Designing a minibinder against a RelE/ParE family toxin

The binder covers a mostly helical face of the target, a type II toxin-antitoxin system RelE/ParE family toxin from Enterobacterales. This surface has a strip of hydrophobic and aromatic side chains, with lysines and acidic residues around it. Nothing here comes from a binding experiment: every structure and outcome is a computed prediction.

Target sequence: MNEDEDEVEVYVVSAFSEKAQKEAVSDDSLLKAAEEIVNGLIDANLSGSLVKKRIASGNRNTGRSDGNRAIVSIKRGKKLFYLYLFSKKEKDNITKKELKALKEFGELMFSYSDEQLNDMVSKGVLRKL

Starting binder, 86 residues: DDDEMTEEELAELKEVKEAEAAAKNLLKVKKKYGKKAKGTKAYKKAAANLKKKSKIAKKIFKKNKNNLRVQVAKVKFKPLKVEVAQ

Modelled complex:
């Protein structure tokens, strides 16, 4: 009766949101990228449920054409978490230390119930798009 | 070397772990005493400790917005506080 198989819930951790504002990465860009990720359009599969995705942005008047890169965890196409945003000007790729932390981060996000996620949104820990 | 945490970062993560432990302890007290937990001395002590540790942790989270390890710890801690408040 009620179908939820076509809808992905997209969450953004607060630190990602702050970075996205600085990099002029819009919510529309994040929603578009999330649809692409669910459909298998990713730049790299980093580890099981962690993917890397180039995100179109923002600072075009700086003369830099390279986009931002988001590290995203996704659980079976139903919940997608934007965990970490970086630009090419900051680094070429994430480090092994960062990858280890991001794997833990993704698993943590998968462990929360819908009620926990909703309350984290109300408390400003997460933003739901 | 690039993977090593500073002494300050280690100390701050320790403080956040203590806040996490305080929240888990309060949850244990709530489970032990059920609906009457809030009236017990054990609850009042655990809640006061969590309040103190939470204040410290919040400052650490605010100071370290660009530190991935601290932000993971924040996301780990915040749901425990929510669960305690239920």
């Amino acid at each position: 009766m009620n179908e939820d198989e076509d809808e992905v819930e997209v969450y953004v951790v607060s630190a990602f949101s702050e970075k996205a504002q600085k990099e002029a990465v819009s919510d529309d860009s994040l929603l578009k990228a999330a649809e692409e990720i669910v459909n298998g359009l990713i730049d790299a599969n980093l580890s099981g449920s962690l993917v890397k995705k180039r995100i179109a942005s923002g600072n075009r008047n700086t003369g830099r054409s390279d986009g931002n890169r988001a590290i995203v965890s996704i659980k079976r196409g139903k919940k997608l978490f934007y965990l970490y945003l970086f630009s090419k000007k900051e680094k070429d790729n994430i480090t092994k230390k960062e990858l280890k932390a991001l794997k833990e981060f993704g698993e943590l996000m998968f462990s929360y119930s819908d009620e926990q996620l909703n309350d984290m949104v109300s408390k400003g820990v997460l933003r739901k798009l | 070397d690039d993977d090593e945490m500073t002494e300050e970062e280690l100390a701050e993560l320790k403080e956040v772990k203590e806040a996490e432990a305080a929240a888990k302890n309060l949850l244990k007290v709530k489970k032990k005493y059920g609906k009457k937990a809030k009236g017990t001395k054990a609850y009042k002590k655990a809640a006061a400790n969590l309040k103190k540790k939470s204040k410290i942790a919040k400052k650490i989270f605010k100071k370290n917005k660009n530190n991935l390890r601290v932000q993971v710890a924040k996301v780990k801690f915040k749901p425990l506080k929510v669960e305690v408040a239920q």

The starting binder lays its third helix along this face. Its L68 sits against target Y84, E98, A101, L102 and F105, while V72 and V75 continue along the strip, and P79 meets target Y112 and M120. Binder K65 and K76 form salt bridges with target E18 and E104. Each mutant is compared with the parent, meaning the best design so far.

The first mutant changes M to R at position 5, and comes out level in the prediction. In the binder's N-terminal loop, M5 only grazes target K97, and arginine finds no lasting partner. Binder D3 also loses its contact with K97, at no apparent cost. The parent stays.

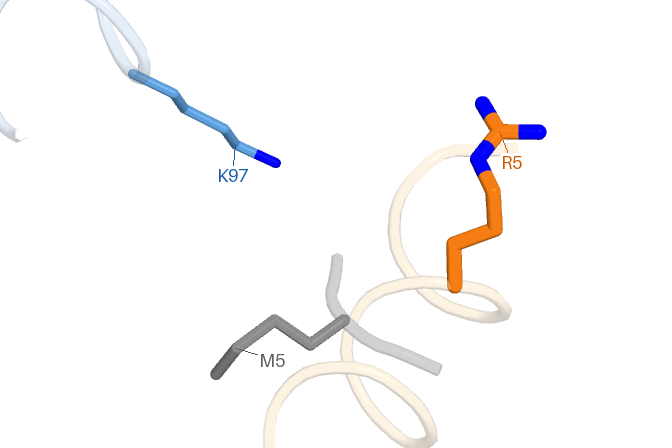
M to R at position 5 near target K97, with the old side chain in gray, the new one in orange and target residues in blue. Here and below, any dashes link polar atoms that lie close in one sampled model; a bond that most other predictions lack is treated as absent in the text.

Replacing K with V at position 76, in the third helix, puts the mutant behind in the prediction. The lysine pairs with target E104 and rests against L108, whereas with valine the binder has no reliably modelled placement. A short, uncharged side chain cannot make that salt bridge, which may explain the setback. Valine is dropped.

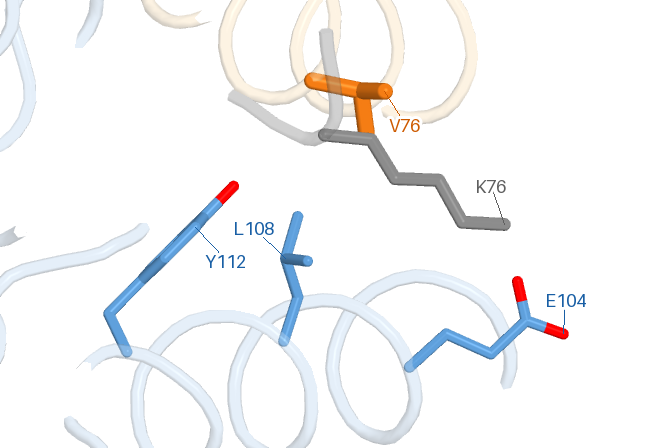
K to V at position 76, with target E104, L108 and Y112.

K to R at position 76 comes out ahead and becomes the parent. Arginine keeps the positive charge and adds reach, yet in this model it only brushes target L108 and Y112, without lysine's salt bridge. Binder L68 also loses target F105, and binder V82 loses target D119. These contacts don't explain the gain.

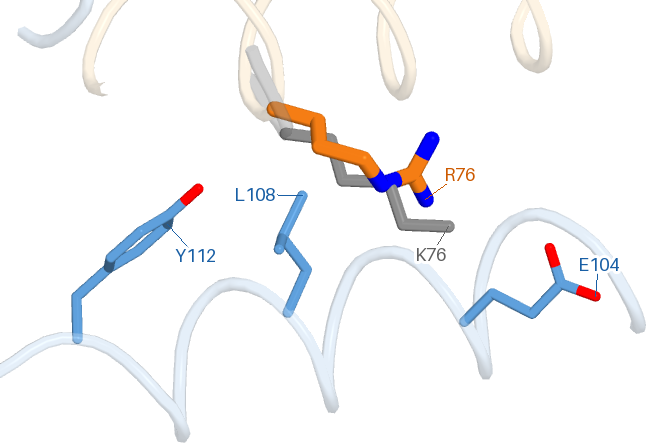
K to R at position 76, with target E104, L108 and Y112.

With L to I at position 68, the mutant moves ahead in the prediction. In the parent, this third-helix leucine touches target Y84, E98 and L102. Isoleucine holds all three and adds A101, so branching closer to the backbone may suit this largely hydrophobic patch. Binder R69 also trades one like-charged neighbor, target K97, for another, K100. I68 is carried forward.

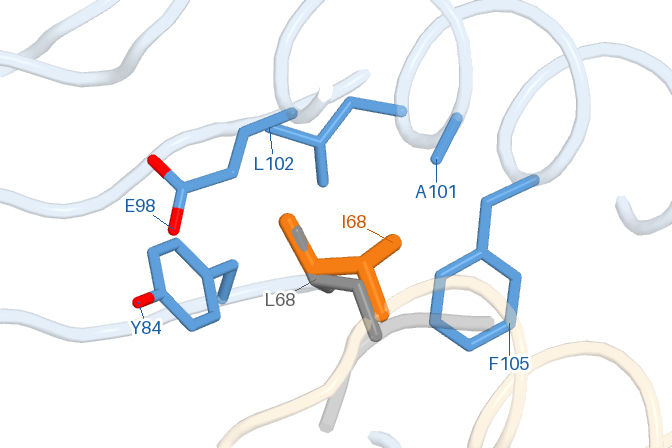
L to I at position 68, with target Y84, E98, A101, L102 and F105.

P to R at position 79 comes out far ahead. The parent's proline touches only target M120, while arginine lies against Y112, Q116 and M120, and binder R76 settles onto target L108. The broader packing probably helps. So might removing a proline from the third helix, since proline cannot donate a backbone hydrogen bond. This mutant is the new parent.

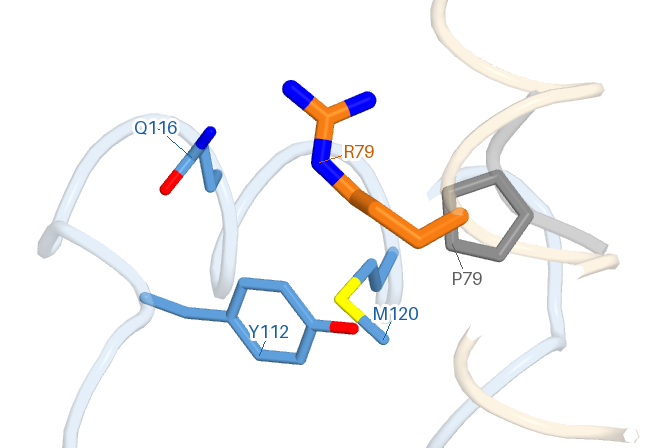
P to R at position 79, with target Y112, Q116 and M120.

Changing E to K at position 4 leaves the prediction about even. The glutamate, in the binder's N-terminal loop, makes glancing contact with target K97. The lysine version has a backbone hydrogen bond to K97, which needs no particular side chain, while binder R76 slips off target L108. E4 is retained.

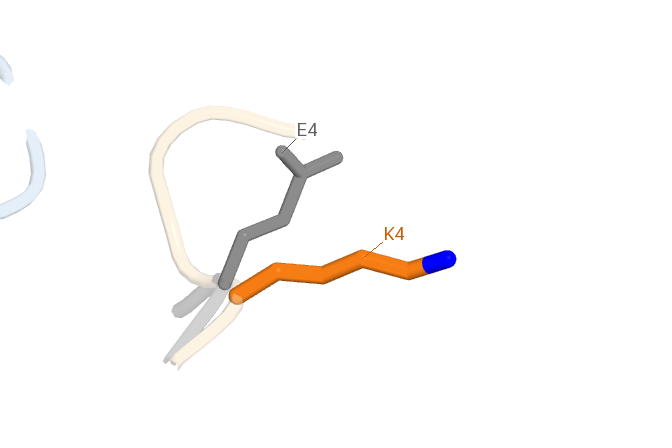
E to K at position 4, with no target residue near enough to draw.

R to I at position 76 falls far behind in the prediction. In this comparison the parent's arginine both bridges to target E104 and lies against L108. Isoleucine keeps only L108, and binder V75 loses its own contact with that leucine. As with valine, hydrophobic bulk seems a poor substitute for a long, positive side chain near E104. Arginine stays.

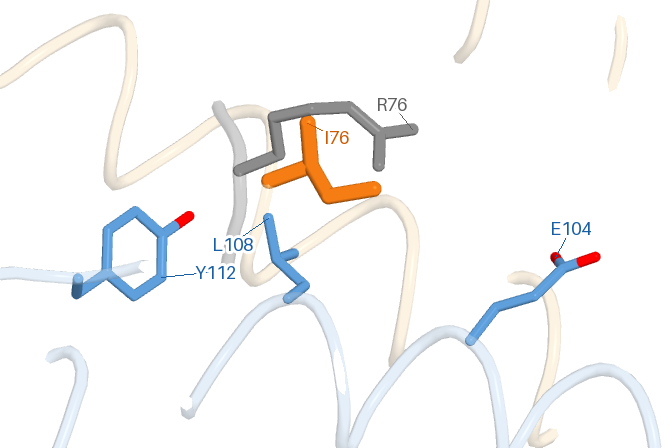
R to I at position 76, with target E104, L108 and Y112.

For I to K at position 68, the prediction is roughly a tie. The binder docks differently, however: instead of occupying the patch formed by target Y84, E98, A101 and L102, residue 68 now touches D119. The tie therefore doesn't show that the original patch accepts a charge. The parent is unchanged.

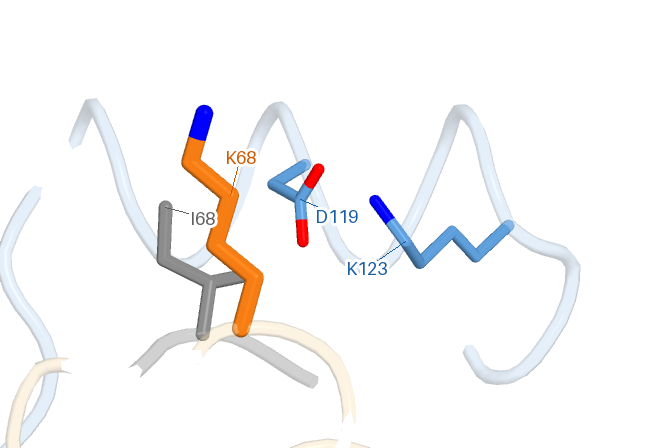
I to K at position 68, with target D119 and K123 and the parent overlaid on the mutant's pose.

One mutant combines I to S at position 68 with R to E at position 79, and comes out about level. Again the binding arrangement changes. Serine leaves isoleucine's patch and just skims target D119 and K123. Residue 79 gives up target Y112, Q116 and M120 for V13, A15 and F105, with hydrogen bonds to S14 and to the backbone of S14 and A15. The new bonds may offset lost packing, but the two replacements can't be judged separately. Neither is kept.

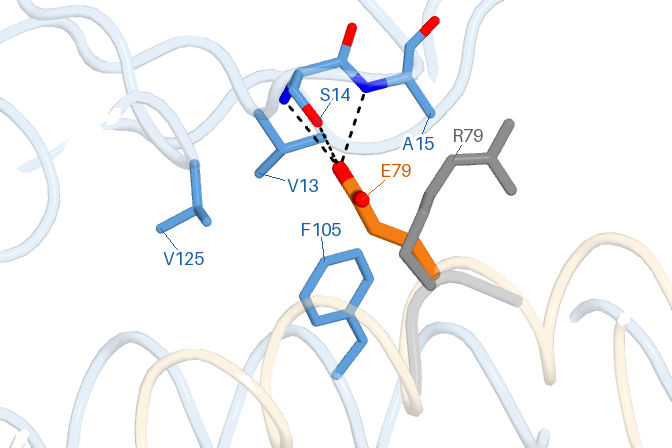
R to E at position 79, with target V13, S14, A15, F105 and V125 and the parent overlaid on the mutant's pose.

Together, L to I at position 27 and Q to N at position 71 come out ahead in the prediction. Residue 27, in the first helix, has no stable target contact either way. In the third helix, Q71 touches target A15, and the shorter asparagine touches both A15 and F105. Binder V75 also picks up target M109. A snugger fit is plausible, though neither replacement is tested alone, so the credit belongs to the pair. Both go into the parent.

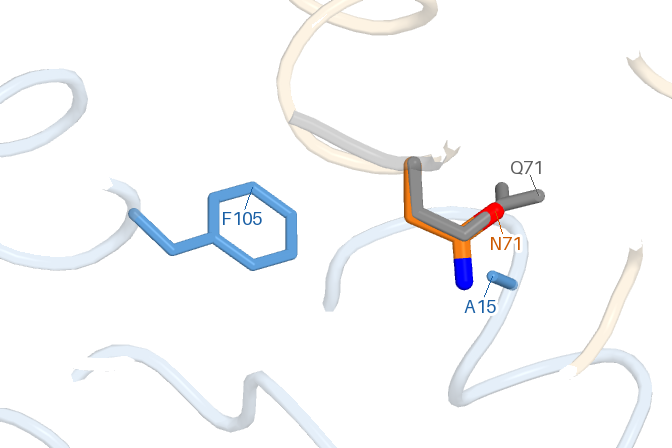
Q to N at position 71, with target A15 and F105.

Pairing R to E at position 76 with K to W at position 78 leaves the mutant far behind. The binder shifts to another pose, where glutamate has no consistent contact in place of arginine's with target L108. Residue 78 moves from target V125 to E104, F105 and L108. A negative charge may be unwelcome near E104, and the bulky tryptophan may favor the shift, but the blame can't be divided. Both are discarded.

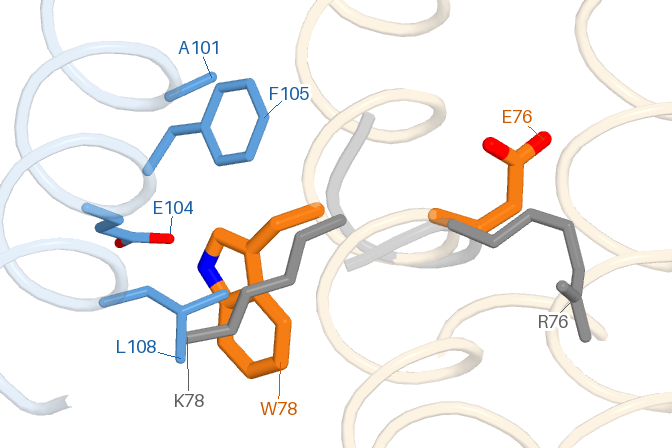
R to E at position 76 and K to W at position 78, with target A101, E104, F105 and L108 and the parent overlaid on the mutant's pose.

E to R at position 9, in the first helix, comes out neither ahead nor behind. The glutamate's salt bridge with target K97 disappears, and arginine makes no regular contact. Binder E4 loses its backbone bond to K97, while binder R69 is no longer close to the like-charged target K100. Either these changes cancel or this edge contributes little. E9 remains.

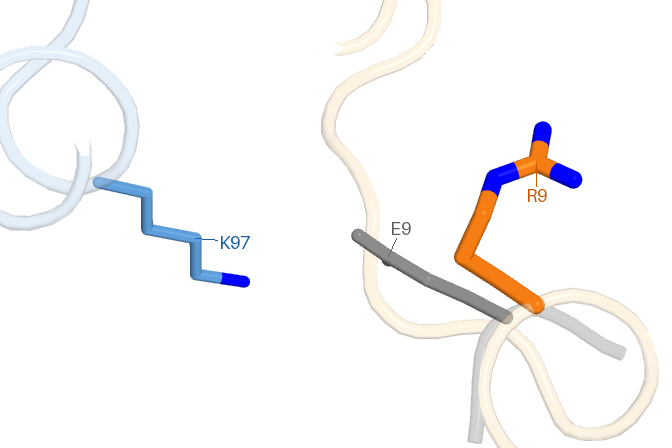
E to R at position 9, with target K97.

The prediction hardly moves for I to V at position 68. Valine has the same branching with one carbon fewer, and still touches target Y84, E98, A101 and L102. That suggests shape matters more here than the extra carbon. The parent keeps isoleucine.

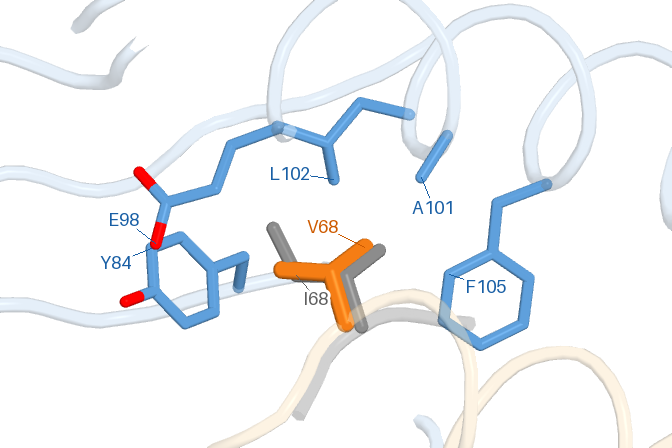
I to V at position 68, with target Y84, E98, A101, L102 and F105.

R to Q at position 79 comes out behind. The binder repositions, taking residue 79 from target Y112 and M120 to V13, A15 and F105. Glutamine hydrogen bonds to S14 and the backbone of S14 and A15, much as glutamate does in the earlier double mutant. Those bonds apparently don't make up for leaving the parent's arrangement here, and glutamine is not kept.

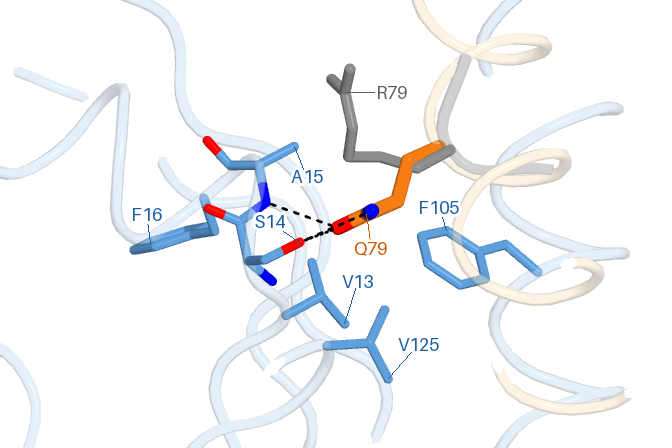
R to Q at position 79, with target V13, S14, A15, F16, F105 and V125 and the parent overlaid on the mutant's pose.

With R to N at position 79, the mutant runs even with the parent. Asparagine preserves the contacts with target Y112 and M120, so neither arginine's charge nor its length appears essential. The contacts don't reveal why asparagine holds this pose when glutamine does not. R79 stays.

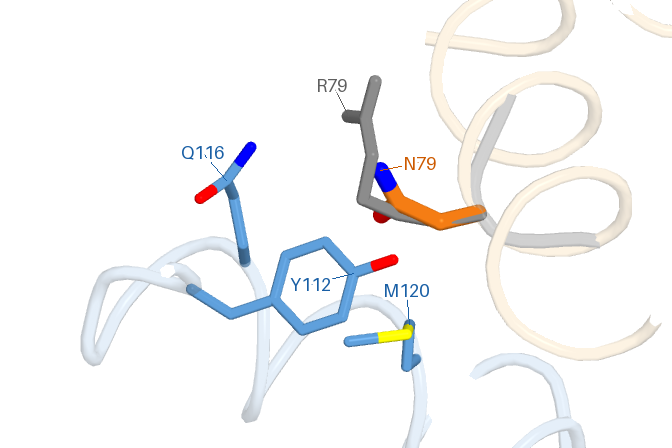
R to N at position 79, with target Y112, Q116 and M120.

R to Y at position 69 plus V to T at position 72, both in the third helix, comes out level in the prediction. Tyrosine keeps target A101, adds K97 and removes the positive charge beside K100. Threonine, similar to valine in shape but more polar, keeps target F105 and exchanges E104 for L108. Binder D3 gains target K96, and binder E4 loses its backbone bond to K97. The effects may be small or may offset each other, and neither replacement is adopted.

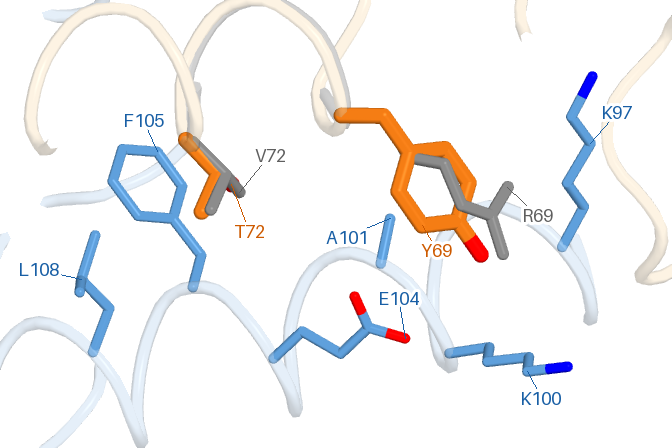
R to Y at position 69 and V to T at position 72, with target K97, K100, A101, E104, F105 and L108.

The best design overall carries I27, I68, N71, R76 and R79. It comes out far ahead of the start in the prediction, with a confidently modelled interface.

Final sequence: DDDEMTEEELAELKEVKEAEAAAKNLIKVKKKYGKKAKGTKAYKKAAANLKKKSKIAKKIFKKNKNNIRVNVAKVRFKRLKVEVAQ

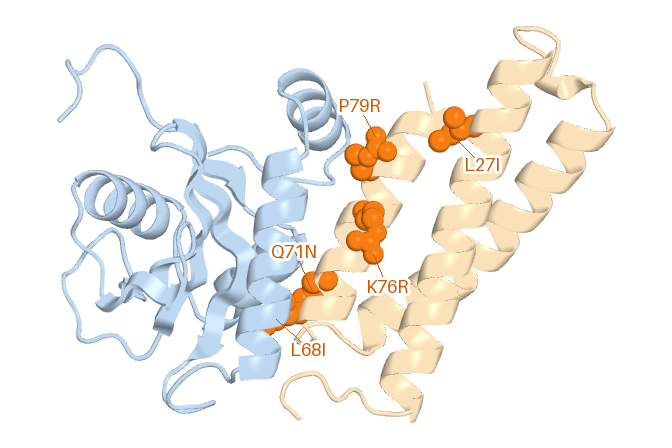
The final complex, with the target in pale blue, the binder in pale orange and side chains that differ from the start as orange spheres.

For this target, the predictions favor a helix laid along the hydrophobic strip. Binder position 68 does best in this pose with a branched hydrophobic residue, isoleucine or valine, against target Y84, A101 and L102. Binder N71, V72 and V75 gather around target F105, though their individual contributions are untested. Position 76 favors a long, positive side chain near target E104 and L108, with arginine ahead of lysine. Position 79 favors arginine or asparagine against target Y112 and M120.

The predictions argue against valine or isoleucine at 76, proline or glutamine at 79, and the combination of E76 with W78. Replacements near the binder's N-terminus make little difference. Lysine at 68, or serine there with glutamate at 79, only ties by moving the binder, so check the pose before treating a replacement as tolerated.